Scientist: The target is an archaeal CMP/dCMP-type deaminase domain-containing protein, with this sequence: MKLLKLTEEDKKLIDAARNIITQNKIQNNKISCTVGAALISGNKTYKGINLQIETSAPTSICAEMAAIAQMVSSGAKMIRIIVAVRANSKTRWDVFQPCGACRHIISQFGNPWVIISRTGKARLSELYPMPVK

The starting binder is an antibody Fv: VH: DVQLQESGPSLVKPSQTLSLTCSVTGDSVARGFWSWIRKFPGNRLEYMGFVSVGGQAVYNPSLKSRISITRDTSKNQYYLDLNSVTTEDTATYYCANDELEYWGQGTLVTVSA VL: DIVLTQSPATLSVTPGNSVSLSCRASQSVLDDLHWYQQKSHESPRLLIKYADELESGIPSRFSGSGSGTDFTLSINSVETEDFGMYFCQQDFSYPYTFGGGTKLEIK

The predicted pose of the binder on its target:
């Protein structure tokens, strides 16, 4: 796997993903929003938060999908860099690698850098080498 | 339970090449990023550079072309070569993992005629 | 390069008292600022990562705060084992840099 060290731009994107979680105002036991995502398309940043629907997992939305939907709704079509984080406090967070479904969806918008840890990133094709076409 | 240990000569003459080895146990040098740091007399720390998973290295510009960081994944080791040393390169040299969580014990290298 | 300025250079304290150590960055490093302790003849030991995240195995009397350019390491009720050098380190922008250190010594 080809792994690159994070740049300043990447670290700013992680910060954006963390901050979307802290802006969440939903307070109930039926919806959980503990994963934030951020992506860059061109020079613009798009953000999303997950919606885990406790009564119906198939209706839940991952944070990456939410961020991608915002990107597409604004007319942008290619992801350059994407990250997701799970957080329950400022000191209890980590980079959240995309699941298989999210890897497939991300692949529809290029071969972006995916931040996979606090220190490293890889091309989506390293994570999803044999996509369904 | 990652452990790092530096080895190499403690005395190097000016103009020679300083060569150090870091032996890693509890993790694989083939993954992540692996660093060299040095501490000068007077407690000044300098980040020297790292080698990445692909074997490519990134160096502190202050060291320019004098520095080379390489690895041998079959021995689970990585290396520091510093060319054309002067007495100003006298320092304690440390190897460390990616997030500088785990450090070797450090090895003092004195550059003296 | 991002310069990290630590103050004071030396801090004398009686065990049981609390202290605060300052680190100031020449430009914003967000929260990519980490704190290390180094005792004589030992390797640096990571105390705090990402400004305020206590490293596993570090006593809870240590805490960190700040973001951007101004950071503080606090030691609540200093113990005799806490004396030594303290360094801040940034990994926001390459080359990564360390502060000049603060020596914590017994009064």
């Amino acid at each position: 796997m080809k792994l690159l060290k994070l740049t300043e731009e990447d670290k700013k994107l992680i910060d954006a993903a963390r901050n979307i979680i802290t802006q969440n105002k939903i307070q109930n036991n039926k919806i959980s929003c503990t994963v934030g995502a951020a992506l860059i398309s061109g020079n613009k940043t798009y953000k999303g938060i997950n919606l885990q629907i406790e009564t119906s997992a198939p209706t839940s939305i991952c944070a990456e999908m939410a961020a991608i939907a915002q990107m597409v709704s604004s007319g942008a079509k290619m992801i350059r860099i994407i990250v997701a984080v799970r957080a329950n406090s400022k000191t209890r967070w980590d980079v959240f690698q995309p699941c298989g479904a999210c890897r497939h969806i991300i692949s529809q918008f290029g071969n972006p850098w995916v931040i996979i840890s606090r220190t490293g990133k890889a091309r989506l094709s390293e994570l999803y080498p044999m996509p369904v076409k | 339970d990652v452990q790092l240990q530096e080895s190499g000569p403690s005395l190097v003459k000016p103009s020679q090449t300083l060569s150090l080895t870091c032996s890693v146990t509890g993790d694989s040098v083939a993954r992540g990023f692996w660093s060299w740091i040095r501490k000068f007399p007077g407690n000044r720390l300098e980040y020297m550079g790292f080698v990445s998973v692909g074997g490519q290295a990134v160096y502190n510009p202050s060291l320019k072309s004098r520095i080379s960081i390489t690895r041998d994944t079959s021995k689970n080791q990585y290396y520091l070569d510093l060319n054309s040393v002067t007495t100003e390169d006298t320092a304690t040299y440390y190897c460390a993992n990616d997030e500088l969580e785990y450090w070797g014990q450090g090895t003092l290298v004195t550059v003296s005629a | 390069d991002i310069v990290l300025t630590q103050s004071p250079a030396t801090l004398s304290v009686t065990p049981g008292n609390s202290v605060s150590l300052s680190c100031r960055a020449s430009q914003s490093v967000l929260d990519d600022l980490h704190w290390y302790q180094q005792k004589s003849h030992e390797s640096p030991r990571l105390l705090i990562k990402y400004a305020d995240e206590l490293e596993s195995g570090i006593p809870s009397r240590f805490s960190g705060s700040g973001s951007g350019t101004d950071f503080t390491l606090s030691i609540n009720s200093v113990e005799t084992e806490d004396f030594g050098m303290y360094f801040c380190q940034q990994d926001f922008s390459y080359p990564y840099t360390f502060g000049g250190g603060t020596k914590l010594e017994i009064k």

Where do they meet?

Colleague: At the target's N-terminal loop around L3 to K5, a charged helix carrying E8, K11, K12, D15 and R18, and the stretches K90 to W93 and R118 to G120. The heavy chain mainly covers target L3 to K5 and T119, while the light chain faces the helix and R118. Numbering runs sequentially along each chain, with no antibody scheme. All structures and outcomes here are predictions, not measurements.

Scientist: The first mutant has Y to V at position 50 of the light chain, where the tyrosine rests against target R118. What happens?

Colleague: Computed binding goes down sharply, and the complex has no reliable predicted arrangement. Valine is probably too short to replace a ring lying against arginine, though there are no new contacts to check that against. The tyrosine stays.

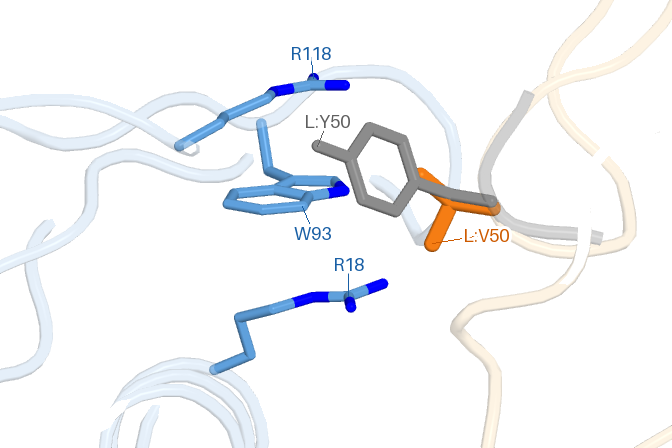
Light Y to V at position 50, overlaid on the earlier pose, with the old side chain gray, the new one orange and target R18, W93 and R118 blue. Here and below, any dashes link polar atoms that lie close in one sampled model; a bond that most other predictions lack is treated as absent in the text.

Scientist: Light D52 forms a salt bridge with target K90 and touches T91. What about D to P at position 52?

Colleague: Computed binding goes up, and this mutant becomes the working design, the base for further replacements. Proline keeps the contact with target T91 but gives up the bridge, and light D31 now sits near the like-charged target D15. Those contacts don't explain the gain; proline may steady the loop in a useful shape.

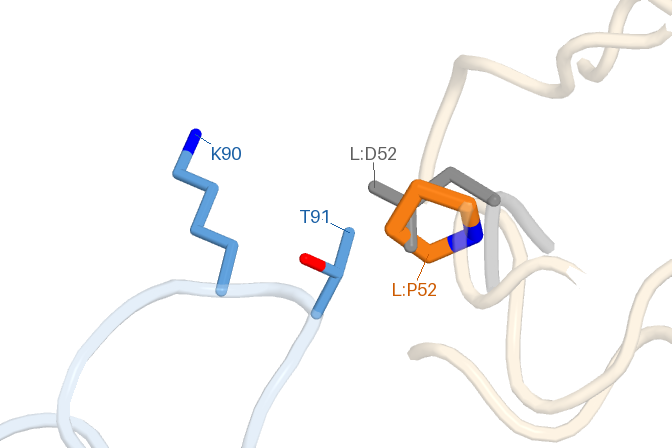
Light D to P at position 52, with target K90 and T91.

Scientist: Next come heavy V to D at position 53 and light Y to F at position 94, together. What do the old residues touch?

Colleague: Neither has a steady target contact in the working design, although heavy V53 meets target L3 in the starting one. With the pair, computed binding goes up, so both are carried forward. Heavy D53 lies against target L3, while light F94 still has no consistent partner. The aspartate may suit that exposed end of the target chain, but neither replacement is tried alone, so the credit can't be assigned.

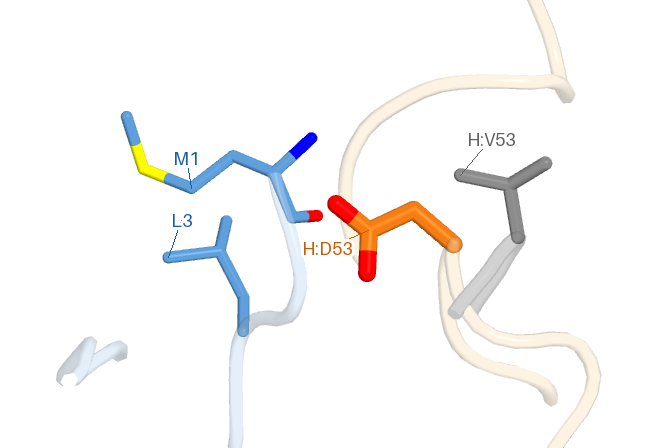
Heavy V to D at position 53, with target M1 and L3.

Scientist: Light L30 leans on target K12 and D15. How does L to R at position 30 fare?

Colleague: Computed binding goes down a long way, leaving no trustworthy pose. Arginine might seem a partner for target D15, but that helix also carries K11, K12 and R18. Added positive charge and lost leucine packing are both plausible causes.

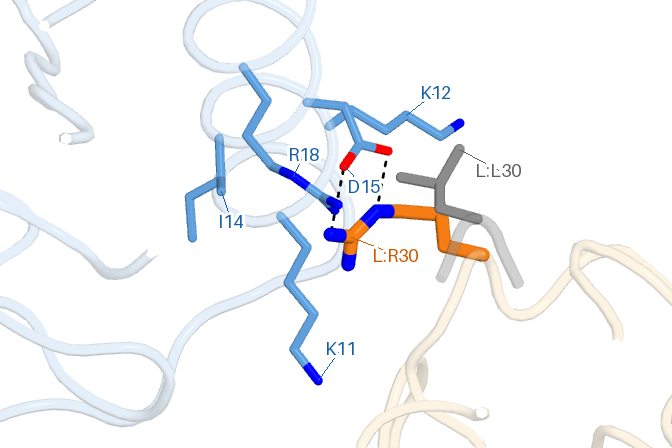
Light L to R at position 30, with target K11, K12, I14, D15 and R18.

Scientist: Light D32 both touches target K11 and forms a salt bridge with it. What does D to F at position 32 do?

Colleague: It makes computed binding go up, and it joins the working design. The ring sits against target K11. Elsewhere, light F92 gains a backbone hydrogen bond to that lysine, and light E53 gains contact with target R92. Lysine has a long hydrocarbon stem, so covering it with a ring, along with those adjustments, may outweigh the lost charge pair.

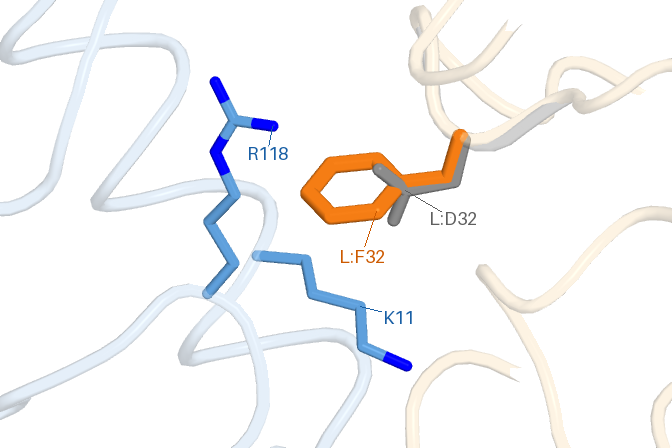
Light D to F at position 32, with target K11 and R118.

Scientist: Light Y50 now contacts target W93 as well as R118. And Y to W at position 50?

Colleague: Here computed binding goes down. Tryptophan keeps target R118 but loses W93. An unfavorable approach between light K49 and target R118 also disappears, without rescuing the mutant. The larger ring probably fits less well between the two partners.

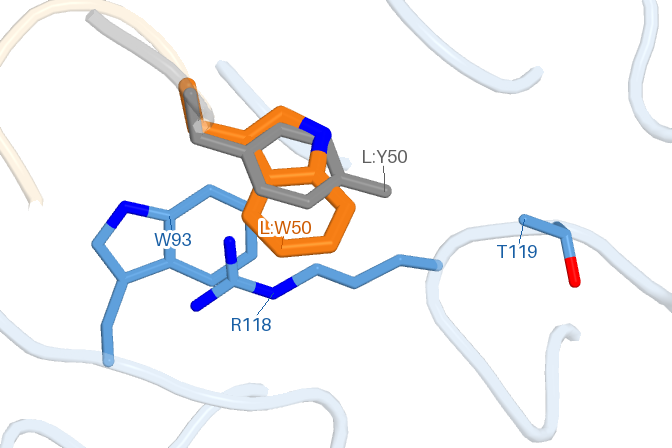
Light Y to W at position 50, with target W93, R118 and T119.

Scientist: Suppose that same light replacement comes with heavy D to H at position 98. The aspartate has a salt bridge to target K5, and it touches and hydrogen-bonds to T119.

Colleague: Computed binding goes down steeply, and neither replacement is kept. The pose is too uncertain for contacts to be read. Since the tryptophan alone costs less, the histidine probably adds to the damage, perhaps by removing the negative charge that pairs with target K5.

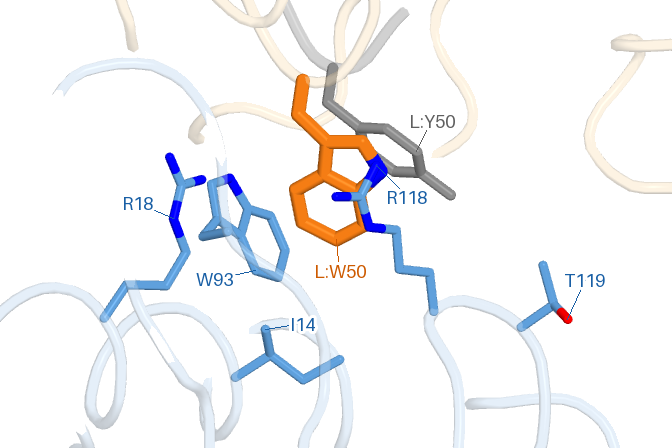
Light Y to W at position 50 in the double mutant, with target I14, R18, W93, R118 and T119.

Scientist: Heavy G32 only grazes target L3. What comes of G to S at position 32?

Colleague: Computed binding is essentially unchanged. Serine finds no lasting target contact, so its hydroxyl seems to add nothing. The working design keeps glycine.

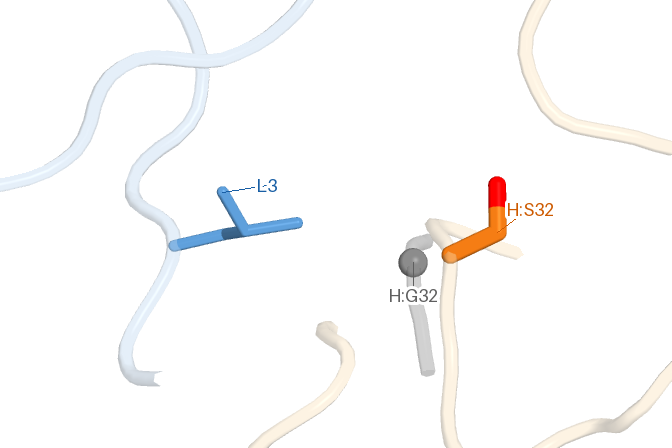
Heavy G to S at position 32, with target L3.

Scientist: And heavy V to E at position 58, where the valine has no regular contact with the target?

Colleague: Computed binding stays about level. Glutamate makes no steady contact either, presumably being too far away for its charge to matter. Valine remains.

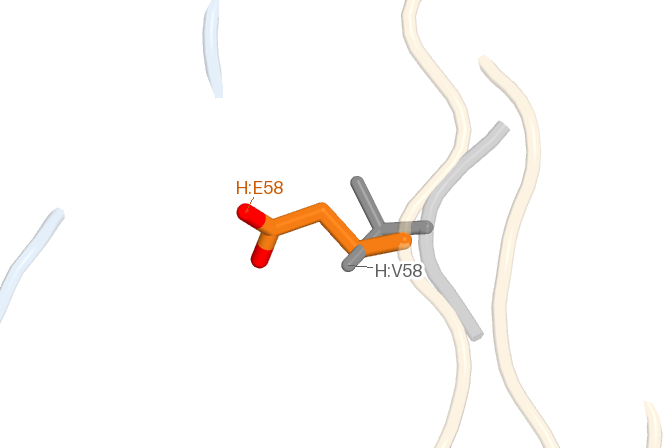
Heavy V to E at position 58, with no target residue near enough to draw.

Scientist: Another mutant combines L to F at position 54 and Y to H at position 96, both light. The leucine just brushes target R92, and the tyrosine lies against target K5.

Colleague: Computed binding goes down by a large margin, so both are dropped. Light F54 makes a backbone hydrogen bond to target R92, but light H96 hardly reaches K5. Lost packing around that lysine is a plausible cause, although the two replacements can't be separated.

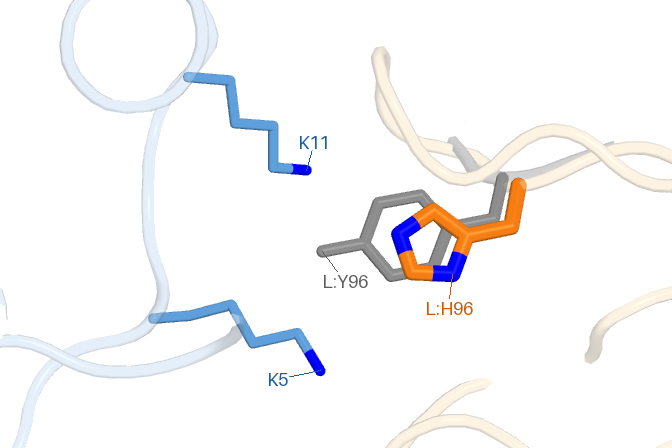
Light Y to H at position 96, with target K5 and K11.

Scientist: What about heavy D to Y at position 98 alone, replacing the aspartate that holds target K5 and T119?

Colleague: Computed binding goes down heavily, with no dependable pose. Tyrosine, like histidine, is bulkier than aspartate and lacks its negative charge. Both results suggest that this spot needs a compact acidic side chain, and the aspartate stays.

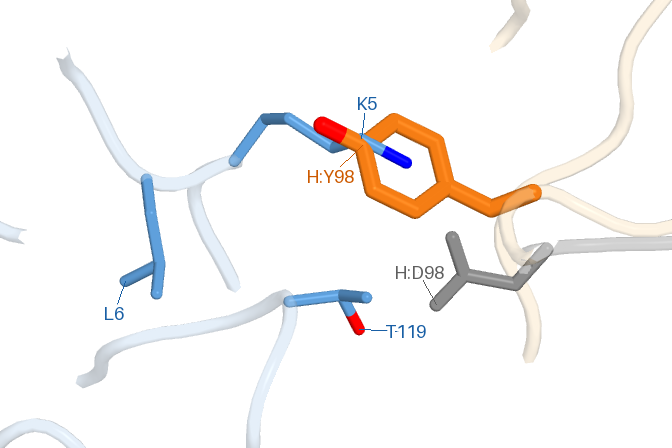
Heavy D to Y at position 98, overlaid on the earlier pose, with target K5, L6 and T119.

Scientist: Heavy F33 sits against target L3, L4, K5 and G120. What follows from F to S at position 33?

Colleague: Computed binding goes far down. Serine retains only a faint touch on target K5, and heavy D98 loses its packing against T119. The ring, which is kept, appears to fill the space between two target loops and may support its neighbor too.

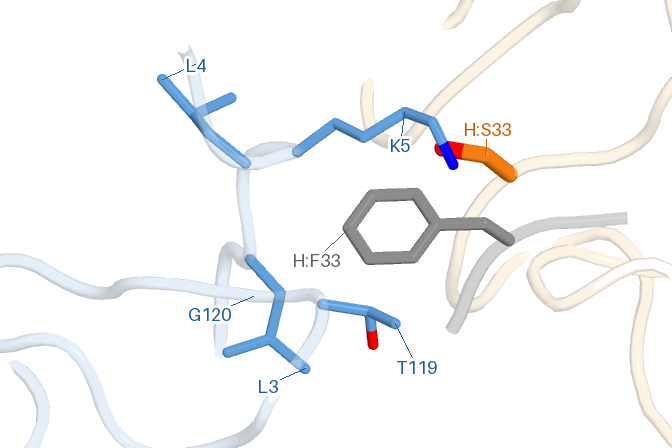
Heavy F to S at position 33, with target L3, L4, K5, T119 and G120.

Scientist: How does light Y to V at position 50 behave in the current working design, where the tyrosine meets both target W93 and R118?

Colleague: Again computed binding goes down sharply. This time contacts can be read: valine touches target W93 but not R118. That supports the idea that reaching the arginine matters.

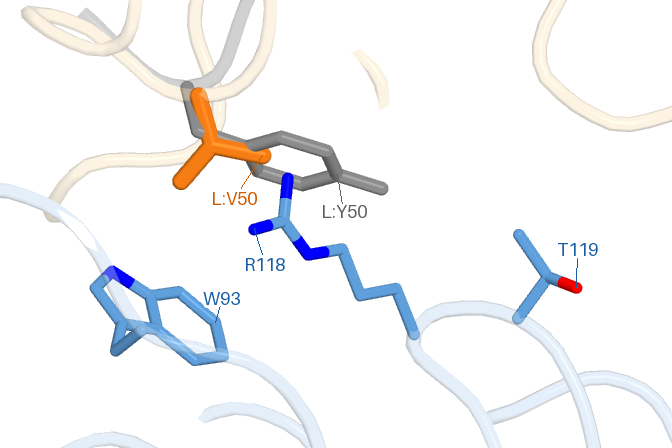
Light Y to V at position 50, with target W93, R118 and T119.

Scientist: And light Y to S at position 50, starting from those same tyrosine contacts?

Colleague: Computed binding goes down, though less than with valine. Serine hydrogen-bonds to target R118 but loses the ring's packing. Serine and tryptophan both engage that arginine, which may be why they cost less than valine. Of the residues tried, only tyrosine contacts both partners.

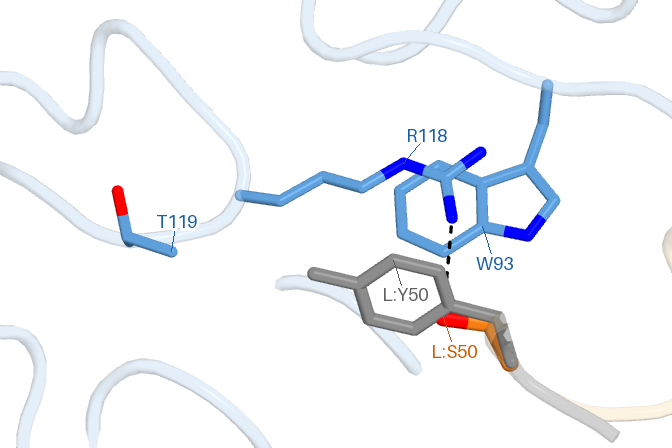
Light Y to S at position 50, with target W93, R118 and T119.

Scientist: Which design comes out best overall?

Colleague: The working design with heavy V to D at position 53 and, in the light chain, D to F at position 32, D to P at position 52 and Y to F at position 94. Its computed binding is far above that of the start, and its interface is predicted with confidence. Its sequence is: VH: DVQLQESGPSLVKPSQTLSLTCSVTGDSVARGFWSWIRKFPGNRLEYMGFVSDGGQAVYNPSLKSRISITRDTSKNQYYLDLNSVTTEDTATYYCANDELEYWGQGTLVTVSA VL: DIVLTQSPATLSVTPGNSVSLSCRASQSVLDFLHWYQQKSHESPRLLIKYAPELESGIPSRFSGSGSGTDFTLSINSVETEDFGMYFCQQDFSFPYTFGGGTKLEIK

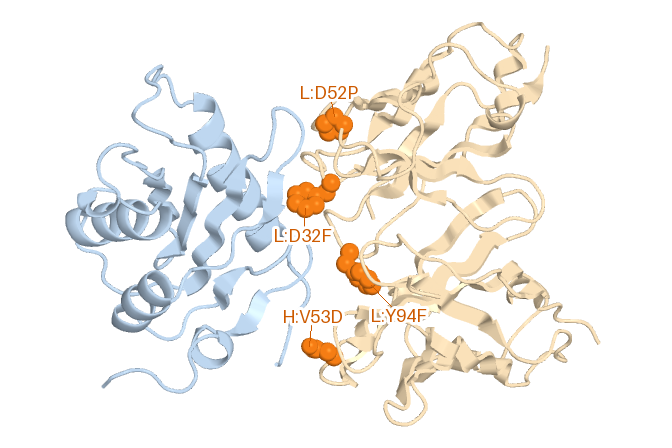
The whole final complex, with the target pale blue, the binder pale orange and side chains that differ from the start as orange spheres.

Scientist: So what does this target want from a binder?

Colleague: The predictions favor aromatic rings against its long basic side chains, with acids at selected spots. Around target K5, that means heavy F33, heavy F50 and light Y96, plus a compact acid at heavy 98 that also reaches target T119. At target R118, they favor light Y50, which also meets target W93, with light E53 supplying a salt bridge. Along the helix, they favor leucine at light 30 and rings at light 32 and 92 against target K11, while light S93 meets target E8 and light D31 pairs with target R18. Proline suits light 52, and heavy D53 hydrogen-bonds to the backbone of target L3 in the final model. For positions never changed alone, these roles rest mainly on modelled contacts.

The predictions argue against shrinking heavy F33, swapping light Y50, putting a ring at heavy 98 or placing arginine at light 30. They also suggest judging salt bridges individually: those at light 32 and 52 can be traded away, whereas the acid at heavy 98 appears worth keeping.